# Substitutions in a helical minibinder against high-potential iron-sulfur protein

The starting design is a 90-residue minibinder that lays its first and third helices across a surface, made mostly of loops, on high-potential iron-sulfur protein from Pseudomonadota. All structures and effects on binding described here are computed, not measured, and reflect a prediction model's assessment of the interface.

Target sequence: MPLTRRHFMILVTSVASTTVLPNGAQAAAPVLSENDPTALALGYKADASKVDKAKFSRYQSGQTCANCQLYQGAAGSEMGPCSTYGGKLVFAKGWCNAYVKKT

Starting binder sequence: SPEVEAMARNAAKMWEKHIKVARKHIRELEREERRGGRKARRKLRKMRRLAREMERFYERLAHGRPSRREIERAKAQQPKMTLKMVAIQN

The two are predicted to dock like this:
Amino acid sequence: MPLTRRHFMILVTSVASTTVLPNGAQAAAPVLSENDPTALALGYKADASKVDKAKFSRYQSGQTCANCQLYQGAAGSEMGPCSTYGGKLVFAKGWCNAYVKKT
Amino acid sequence: SPEVEAMARNAAKMWEKHIKVARKHIRELEREERRGGRKARRKLRKMRRLAREMERFYERLAHGRPSRREIERAKAQQPKMTLKMVAIQN
């Protein structure tokens, strides 16, 4: 067994540095369900066109998670984190009654 | 740990967005109060109290060296604070 013993030790050390994973930090955030109790209270819909306008009269055409101050998804993304729901993923085309226009 | 510090910074950014929204509502309520709106004064007191509570979460996360558990507890409060904020507005 050749000069690879030193290379093996280096490689093993490099690989071993990845064996400790933080709890929960690596997990993808869950997608917000429309049936989530907070989502129900705020009238969240993954598609803003399905918002119950009679119940949530503050809704105005053009308002979506994509242009909400509390949305943290990248521009153009289909979905992203929303701080209203503790970082759960909302659809960019969605809406809820916590909506505030992004400035 | 560097991971916990990154988690804290991310959670603090979430609270910063909530604070910005609460402050926008405060400015709107201050305008309504100036126009003689009696309901606006009570809503303003409630919104200012809520904003101070949000600021305490932010300060602990940004400057308080929080544990992982403290960070997760702070994030779990975000839906509750949002519901309170919306209830104050209607």

On binder helix 1, Met14 lies against target Gln72, Ser83 and Gly87, and Lys17 against target Leu70 and Gln72. Binder His18 meets target Leu70 and hydrogen bonds to target Ser83. Further along, binder Lys20, Val21 and Lys24 together cover target Gln69, Leu70 and Val100.

On helix 3, binder Gln78 rests on target Ser83 and Gly86, binder Pro79 on target Thr38 and Tyr85, and binder Thr82 on target Thr84. Binder Leu83 reaches a target helix at Thr38 and Leu42, while binder Val86 adjoins target Leu42 and Ala98. Each step modifies the running best, which at first is this design.

## Step 1: Glu3 to Val

Changing binder Glu3 to Val leaves predicted binding about the same. The glutamate, near the start of helix 1, only grazes target Pro22, and the valine has no lasting partner. Binder Val86 picks up a contact with target Asn97, without evident benefit. The starting design remains the running best.

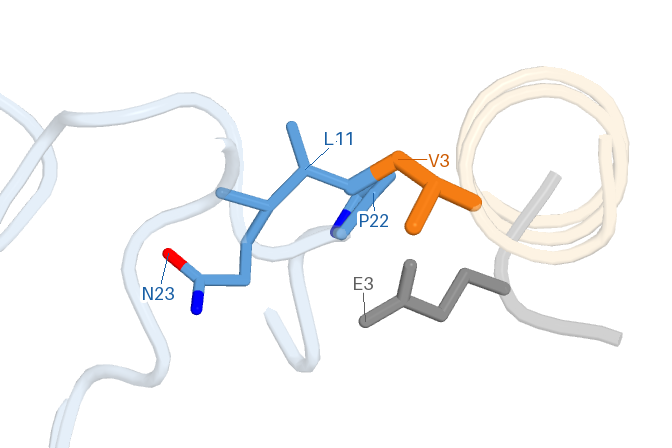
Binder Glu3 to Val, with the old side chain in gray, the new one in orange, and target Leu11, Pro22 and Asn23 in blue. Throughout, dashed lines are the polar contacts of just the one model drawn; some don't hold up in repeat predictions, and the text doesn't count them.

## Step 2: Lys75 to Asp

With binder Lys75 changed to Asp, the modelled interface deteriorates. Either residue on helix 3 just brushes target Gly86, but nearby binder Pro79 loses its contact with target Tyr85. Charge reversal or aspartate's poor helix propensity may unsettle this stretch, although the direct contacts do not explain the result. Lys75 stays.

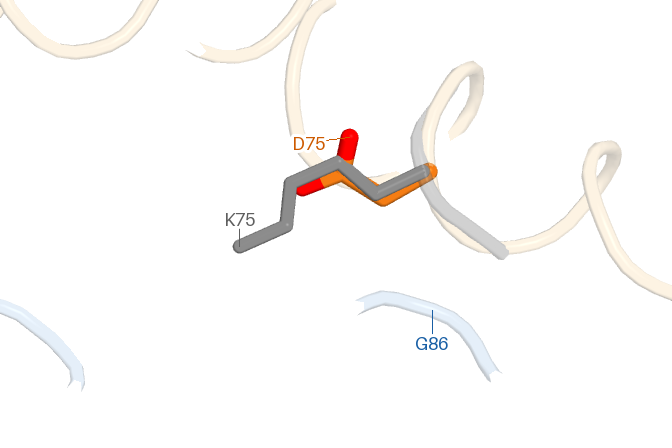
Binder Lys75 to Asp beside target Gly86.

## Step 3: Leu83 to Asn

Substituting binder Leu83 to Asn is expected to reduce affinity sharply. Leucine fits against target Thr38 and Leu42, whereas asparagine only skims these and target Ala41. Binder Pro79 also parts from target Thr38. A polar amide is probably a poor replacement for leucine on this largely nonpolar helix face, and the substitution is dropped.

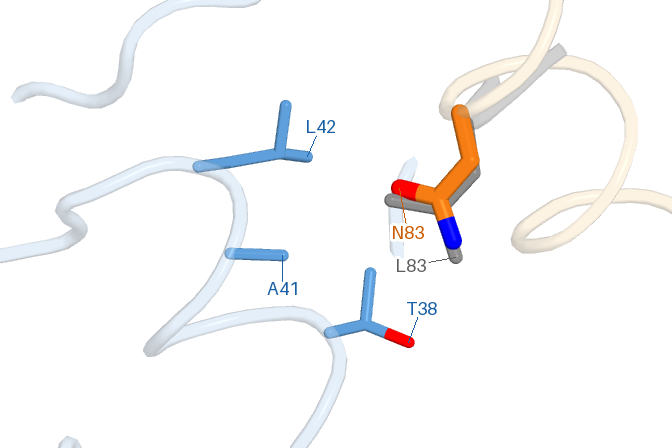
Binder Leu83 to Asn with target Thr38, Ala41 and Leu42.

## Step 4: Lys17 to Leu, Lys20 to His, Pro79 to Asn

A binder carrying Lys17 to Leu, Lys20 to His and Pro79 to Asn underperforms the running best in silico. Leu17 keeps target Gln72 but gives up target Leu70, while His20 stays against target Gln69. Asn79 hydrogen bonds to target Thr38 but lacks proline's contact with target Tyr85.

Hydrogen bonds also appear from binder Lys24 to the backbone of target Lys101 and from binder Thr82 to target Thr84. These polar gains may not repay the lost nonpolar packing. None of the substitutions is kept.

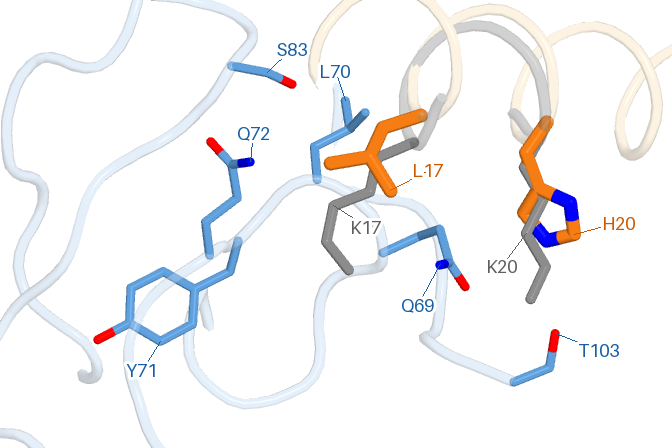
Binder Lys17 to Leu and Lys20 to His near target Gln69, Leu70 and Gln72.

## Step 5: Met14 to Arg, Lys17 to Leu, Val21 to Ile

Together, Met14 to Arg, Lys17 to Leu and Val21 to Ile make the binder far less likely to bind, by the model. Arg14 trades target Gln72 for Gly86, Leu17 retains only target Leu70, and Ile21 loses that same leucine. Binder His18 no longer hydrogen bonds to target Ser83, and binder Lys24 leaves target Val100. Losses spread along helix 1 suggest that it seats less well, with no single substitution identifiable as the cause. The set is discarded.

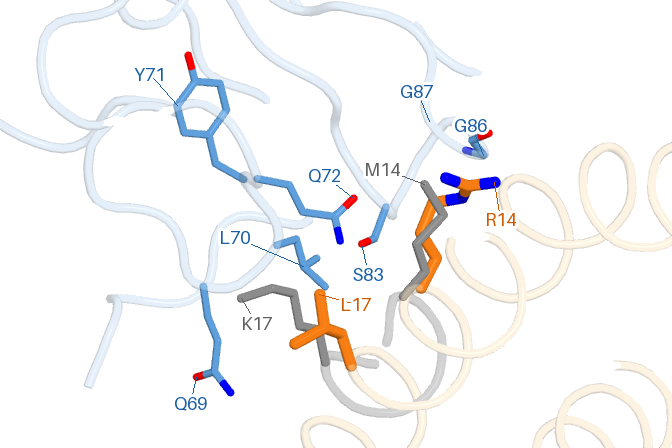
Binder Met14 to Arg and Lys17 to Leu with target Leu70, Gln72, Ser83, Gly86 and Gly87.

## Step 6: Glu3 to Thr

Binder Glu3 to Thr performs about as well as the running best in silico. Threonine loses the glutamate's faint contact with target Pro22 and finds no steady replacement, so the negative charge seems to contribute little. Glu3 is retained.

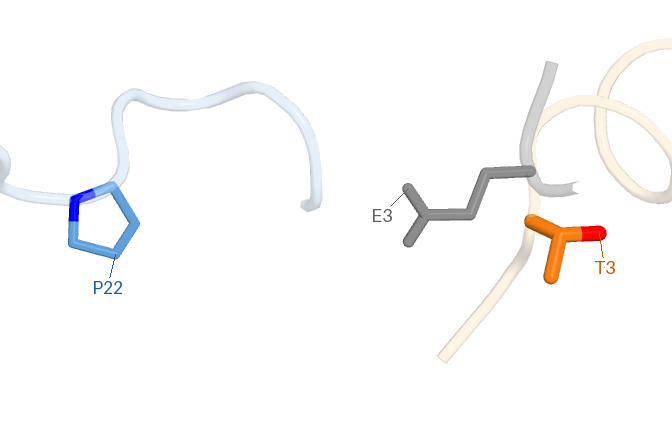
Binder Glu3 to Thr near target Pro22.

## Step 7: Ala6 to Lys, Gln78 to Met, Thr82 to Ile

The modelled interface deteriorates greatly with binder Ala6 to Lys, Gln78 to Met and Thr82 to Ile. Position 6 has no stable target contact in either form. Met78 sits only loosely by target Ser83 and Thr84, where glutamine rests firmly on target Ser83 and Gly86. Ile82 still meets target Thr84, now without a hydroxyl.

Despite some new contacts elsewhere, binder Lys17 and Val21 both lose target Leu70, and Val21 also loses target Gln69. The substitutions cannot be separated here, and the variant is set aside.

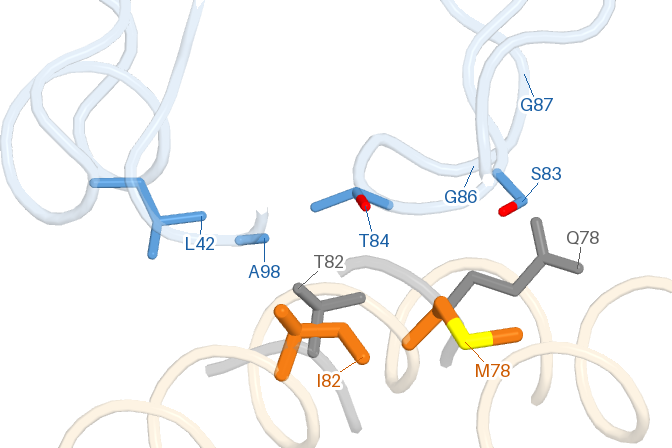
Binder Gln78 to Met and Thr82 to Ile around target Ser83, Thr84 and Gly86.

## Step 8: Met14 to Gln, Lys20 to Asn, Leu83 to Phe

Combining binder Met14 to Gln, Lys20 to Asn and Leu83 to Phe is expected to reduce affinity substantially. Gln14 holds target Ser83 but not Gln72 or Gly87, and the shorter Asn20 scarcely reaches target Gln69. Phe83 lies on target Ala41 in place of Thr38 and Leu42, perhaps because its ring cannot sit where leucine does. Binder Lys17 also loses target Leu70, and binder Pro79 loses target Tyr85. The running best is unchanged.

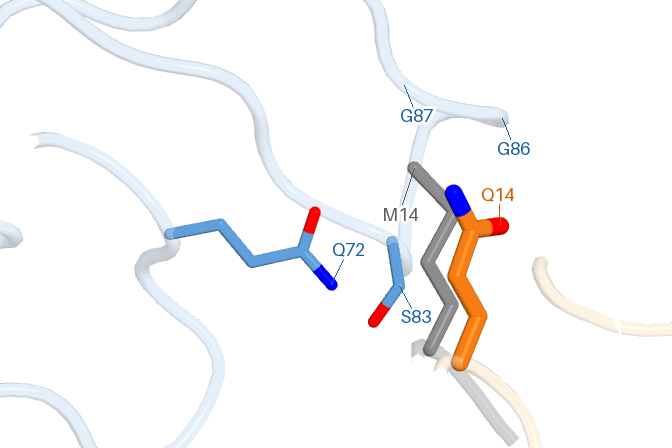
Binder Met14 to Gln with target Gln72, Ser83, Gly86 and Gly87.

## Step 9: Glu3 to Asp, His18 to Glu, Leu83 to Ala

With Glu3 to Asp, His18 to Glu and Leu83 to Ala, the binder underperforms by a wide margin in silico. Asp3 has no steady partner. Glu18 preserves histidine's contacts and adds hydrogen bonds to the side chain and backbone of target Thr84. The small Ala83, however, hardly reaches target Leu42, and binder Lys17 loses target Leu70. Given step 3, removing Leu83 is a plausible cause, though burying a carboxylate could also be costly. Nothing carries forward.

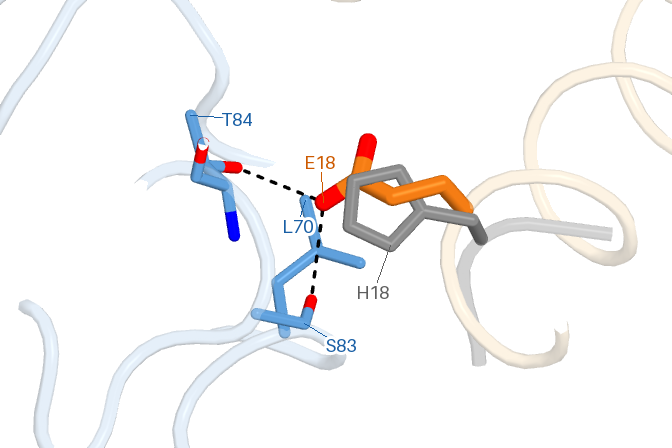
Binder His18 to Glu with target Leu70, Ser83 and Thr84.

## Step 10: Gln78 to Met

On its own, binder Gln78 to Met improves the modelled interface. Methionine lies against target Ser83 and Gly86 just as glutamine does. The gain may come from covering this loop with a flexible nonpolar chain, avoiding the cost of stripping water from an amide. The result suggests that the decline in step 7 comes from the accompanying substitutions or from the combination. This variant becomes the running best.

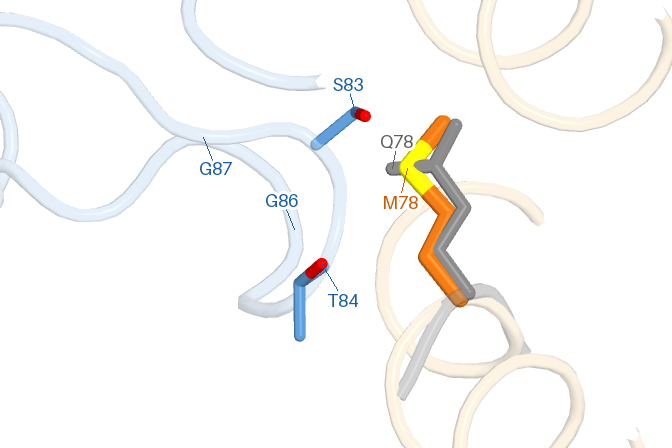
Binder Gln78 to Met with target Ser83, Thr84, Gly86 and Gly87.

## Step 11: Asn10 to Leu, Lys17 to Tyr, Thr82 to Ile

By the model, Asn10 to Leu, Lys17 to Tyr and Thr82 to Ile leave the binder much less likely to bind. In the running best, binder Asn10 brushes target Gln72 and binder Thr82 meets target Thr84. Binder Lys17 lies along target Leu70 and Gln72 and hydrogen bonds to the backbone of target Gln69.

The variant cannot be placed reliably on the target, so its contacts offer no explanation. Ile82 is shared with step 7, which is suggestive but does not isolate it. The set is dropped.

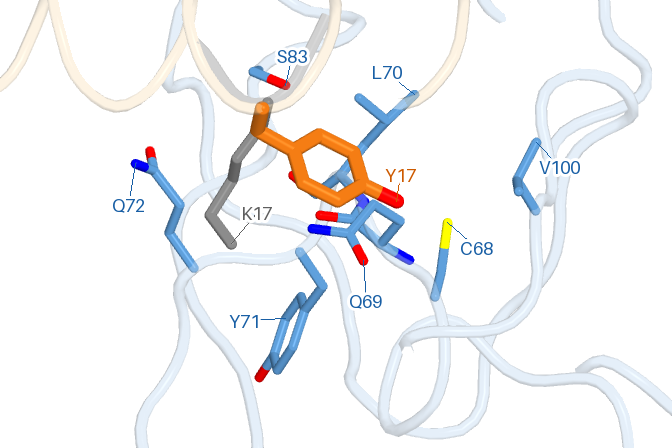
Binder Lys17 to Tyr, with the variant laid onto the earlier design's pose, near target Gln69, Leu70 and Gln72.

## Step 12: Glu3 to Val

In the Met78 background, binder Glu3 to Val has no appreciable effect on predicted affinity. Glutamate here rests against target Gln26, while valine merely grazes target Asn23. The shifting partners suggest an incidental contact, and valine is not adopted.

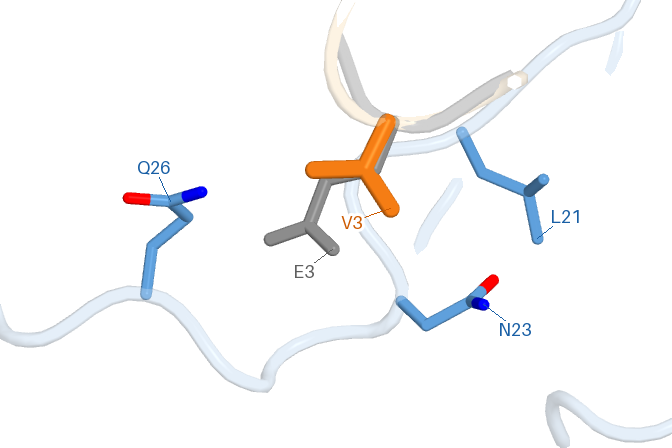
Binder Glu3 to Val, with the old binder laid onto the new pose, near target Leu21, Asn23 and Gln26.

## Step 13: Lys17 to Met, His18 to Ser, Val21 to Leu

Binder Lys17 to Met, His18 to Ser and Val21 to Leu bring a large deterioration in the modelled interface. Met17 keeps target Leu70 and Gln72 but lacks lysine's hydrogen bond to the target Gln69 backbone. The short Ser18 makes only glancing contact with target Leu70 and Ser83, losing the hydrogen bond, and Leu21 retains only target Val100. Binder Lys20 and Val86 lose target Gln69 and Ala98, respectively. Thinner coverage around target Leu70 is a likely reason, and the running best stands.

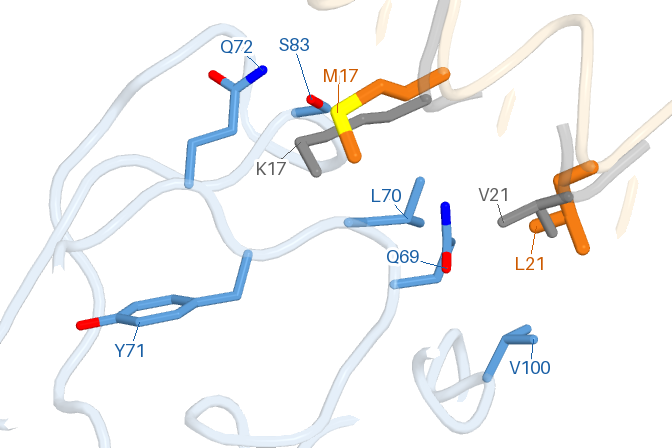
Binder Lys17 to Met and Val21 to Leu with target Gln69, Leu70, Gln72 and Val100.

## Step 14: Met7 to Tyr, Lys24 to Glu, Leu83 to Trp

A steep drop in affinity is expected from binder Met7 to Tyr, Lys24 to Glu and Leu83 to Trp. Position 7 stays off the interface, and Glu24 loses lysine's contact with target Val100. Trp83 spans target Thr38, Ala41 and Leu42, yet binder Lys17 loses both target Leu70 and its hydrogen bond to target Gln69. The bulky indole might displace the binder, or the shorter, acidic Glu24 might loosen helix 1. None is retained.

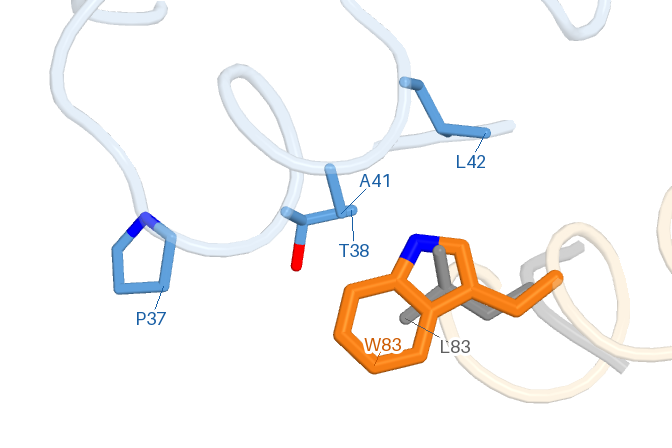
Binder Leu83 to Trp with target Pro37, Thr38, Ala41 and Leu42.

## Step 15: Met81 to Phe

Changing binder Met81 to Phe leaves the modelled interface essentially level. Although this position is on helix 3, neither side chain engages the target steadily, so the ring presumably has nothing to add. Met81 stays.

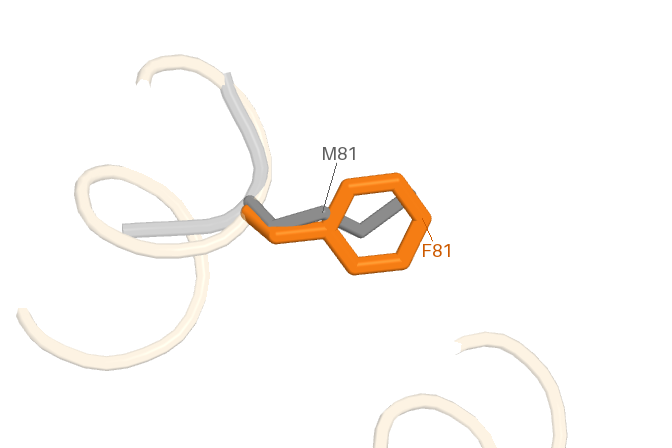
Binder Met81 to Phe, with no target residue close enough to be drawn.

## Step 16: His18 to Met, Lys24 to His, Glu59 to Asp

The binder with His18 to Met, Lys24 to His and Glu59 to Asp outperforms the running best in silico. Met18 covers target Leu70 and Ser83 without histidine's hydrogen bond, and target Ser83 now bonds to the backbone of binder Met14. His24 maintains contact with target Val100, while position 59, on helix 2, remains away from the target. Binder Lys17 loses its bond to the target Gln69 backbone.

Methionine may suit the nonpolar target Leu70 better while the serine keeps a polar partner, but no substitution can be credited alone. All three enter the new running best.

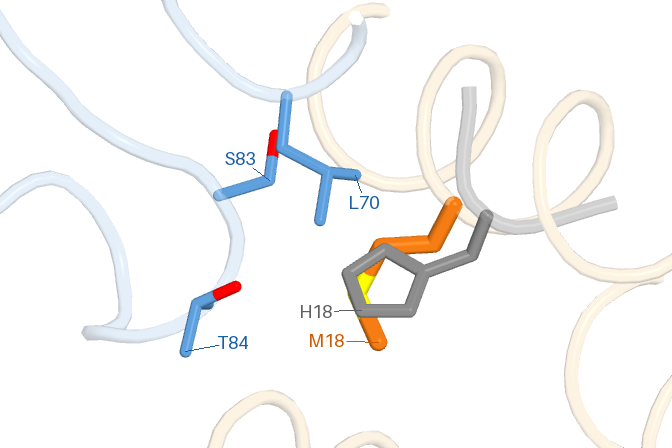
Binder His18 to Met with target Leu70, Ser83 and Thr84.

## Step 17: Lys13 to Arg

After Lys13 to Arg, the binder is about as likely to bind as before, by the model. Both long, positive side chains only skim target Gln72 from helix 1, consistent with a conservative change at the rim. Lys13 is kept.

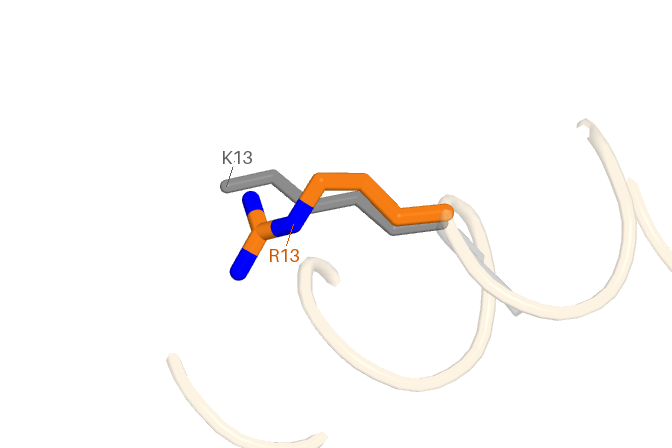
Binder Lys13 to Arg, with no target residue near enough to appear.

## Step 18: Lys75 to Ser, Pro79 to Asp, Leu83 to Met

Binder Lys75 to Ser, Pro79 to Asp and Leu83 to Met are together expected to reduce affinity. Ser75, like lysine, is only marginally in touch with target Gly86. Asp79 hydrogen bonds to target Thr38 and, backbone to backbone, to target Thr84, but loses target Tyr85. Met83 keeps leucine's partners and adds target Ala41. As in step 4, new hydrogen bonds may not make up for proline's ring against the tyrosine, though the other changes could contribute. The variant is not carried forward.

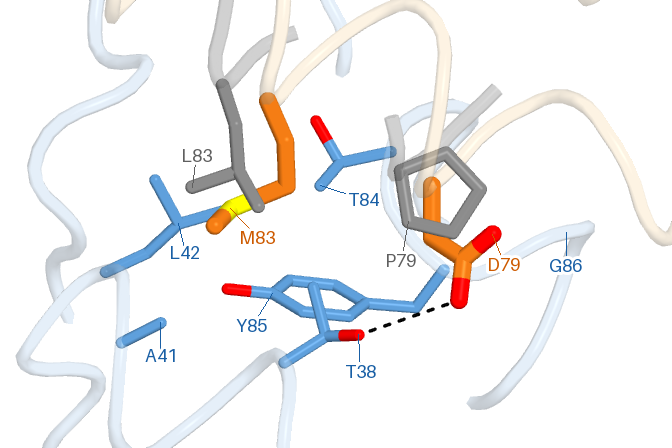
Binder Pro79 to Asp and Leu83 to Met with target Thr38, Ala41, Leu42, Thr84 and Tyr85.

## Step 19: Glu3 to Val

Applied to the current running best, binder Glu3 to Val makes little difference in silico. Neither residue holds a steady target contact, so Glu3 remains.

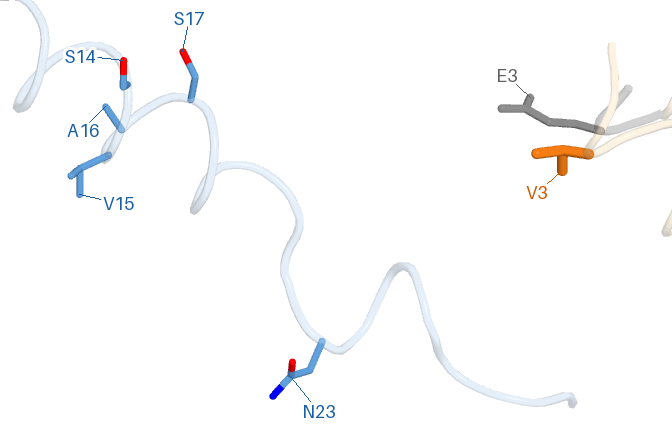
Binder Glu3 to Val with target Ser14, Val15, Ala16, Ser17 and Asn23.

## The design with Gln78 to Met, His18 to Met, Lys24 to His and Glu59 to Asp

The best design overall comes from step 16 and includes Met78 from step 10. By the model, it is far more likely to bind than the starting design, and its interface is predicted with confidence.

Final binder sequence: SPEVEAMARNAAKMWEKMIKVARHHIRELEREERRGGRKARRKLRKMRRLAREMERFYDRLAHGRPSRREIERAKAQMPKMTLKMVAIQN

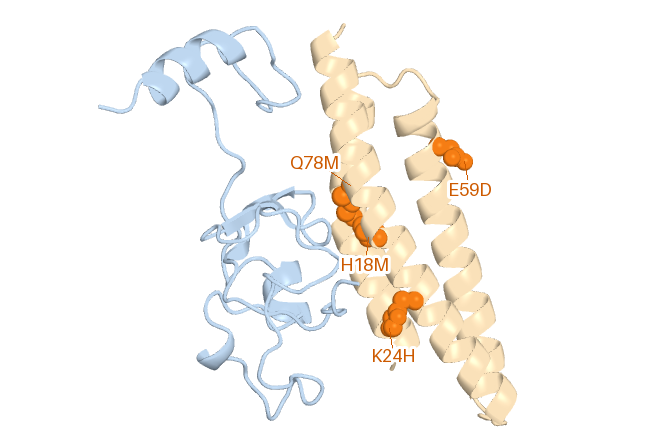
The whole final complex, with the target in pale blue, the binder in pale orange and the side chains that differ from the start as orange spheres.

The predictions favor medium-sized nonpolar side chains at the center of this interface. On binder helix 1, Met14 and Met18 cover target Ser83, and Met18 joins the long chain of Lys17 and the compact Val21 around target Leu70. Binder Lys20 and His24 extend the interface over target Gln69 and Val100.

On binder helix 3, the favored residues are a flexible Met78 over target Ser83 and Gly86, Pro79 against target Thr38 and Tyr85, and a small Thr82 beside target Thr84. The aliphatic binder Leu83 and Val86 flank target Leu42. Single substitutions support binder Met78, Leu83 and lysine over aspartate at position 75, while the other preferences rest on combined changes or on contacts alone.

The predictions argue against asparagine at binder position 83 and, less directly, against very small or aromatic residues there. They also discourage changes that loosen packing at target Leu70 or Tyr85, even when hydrogen bonds are gained. The substitutions made singly at binder positions 3, 13 and 81 offer no predicted advantage.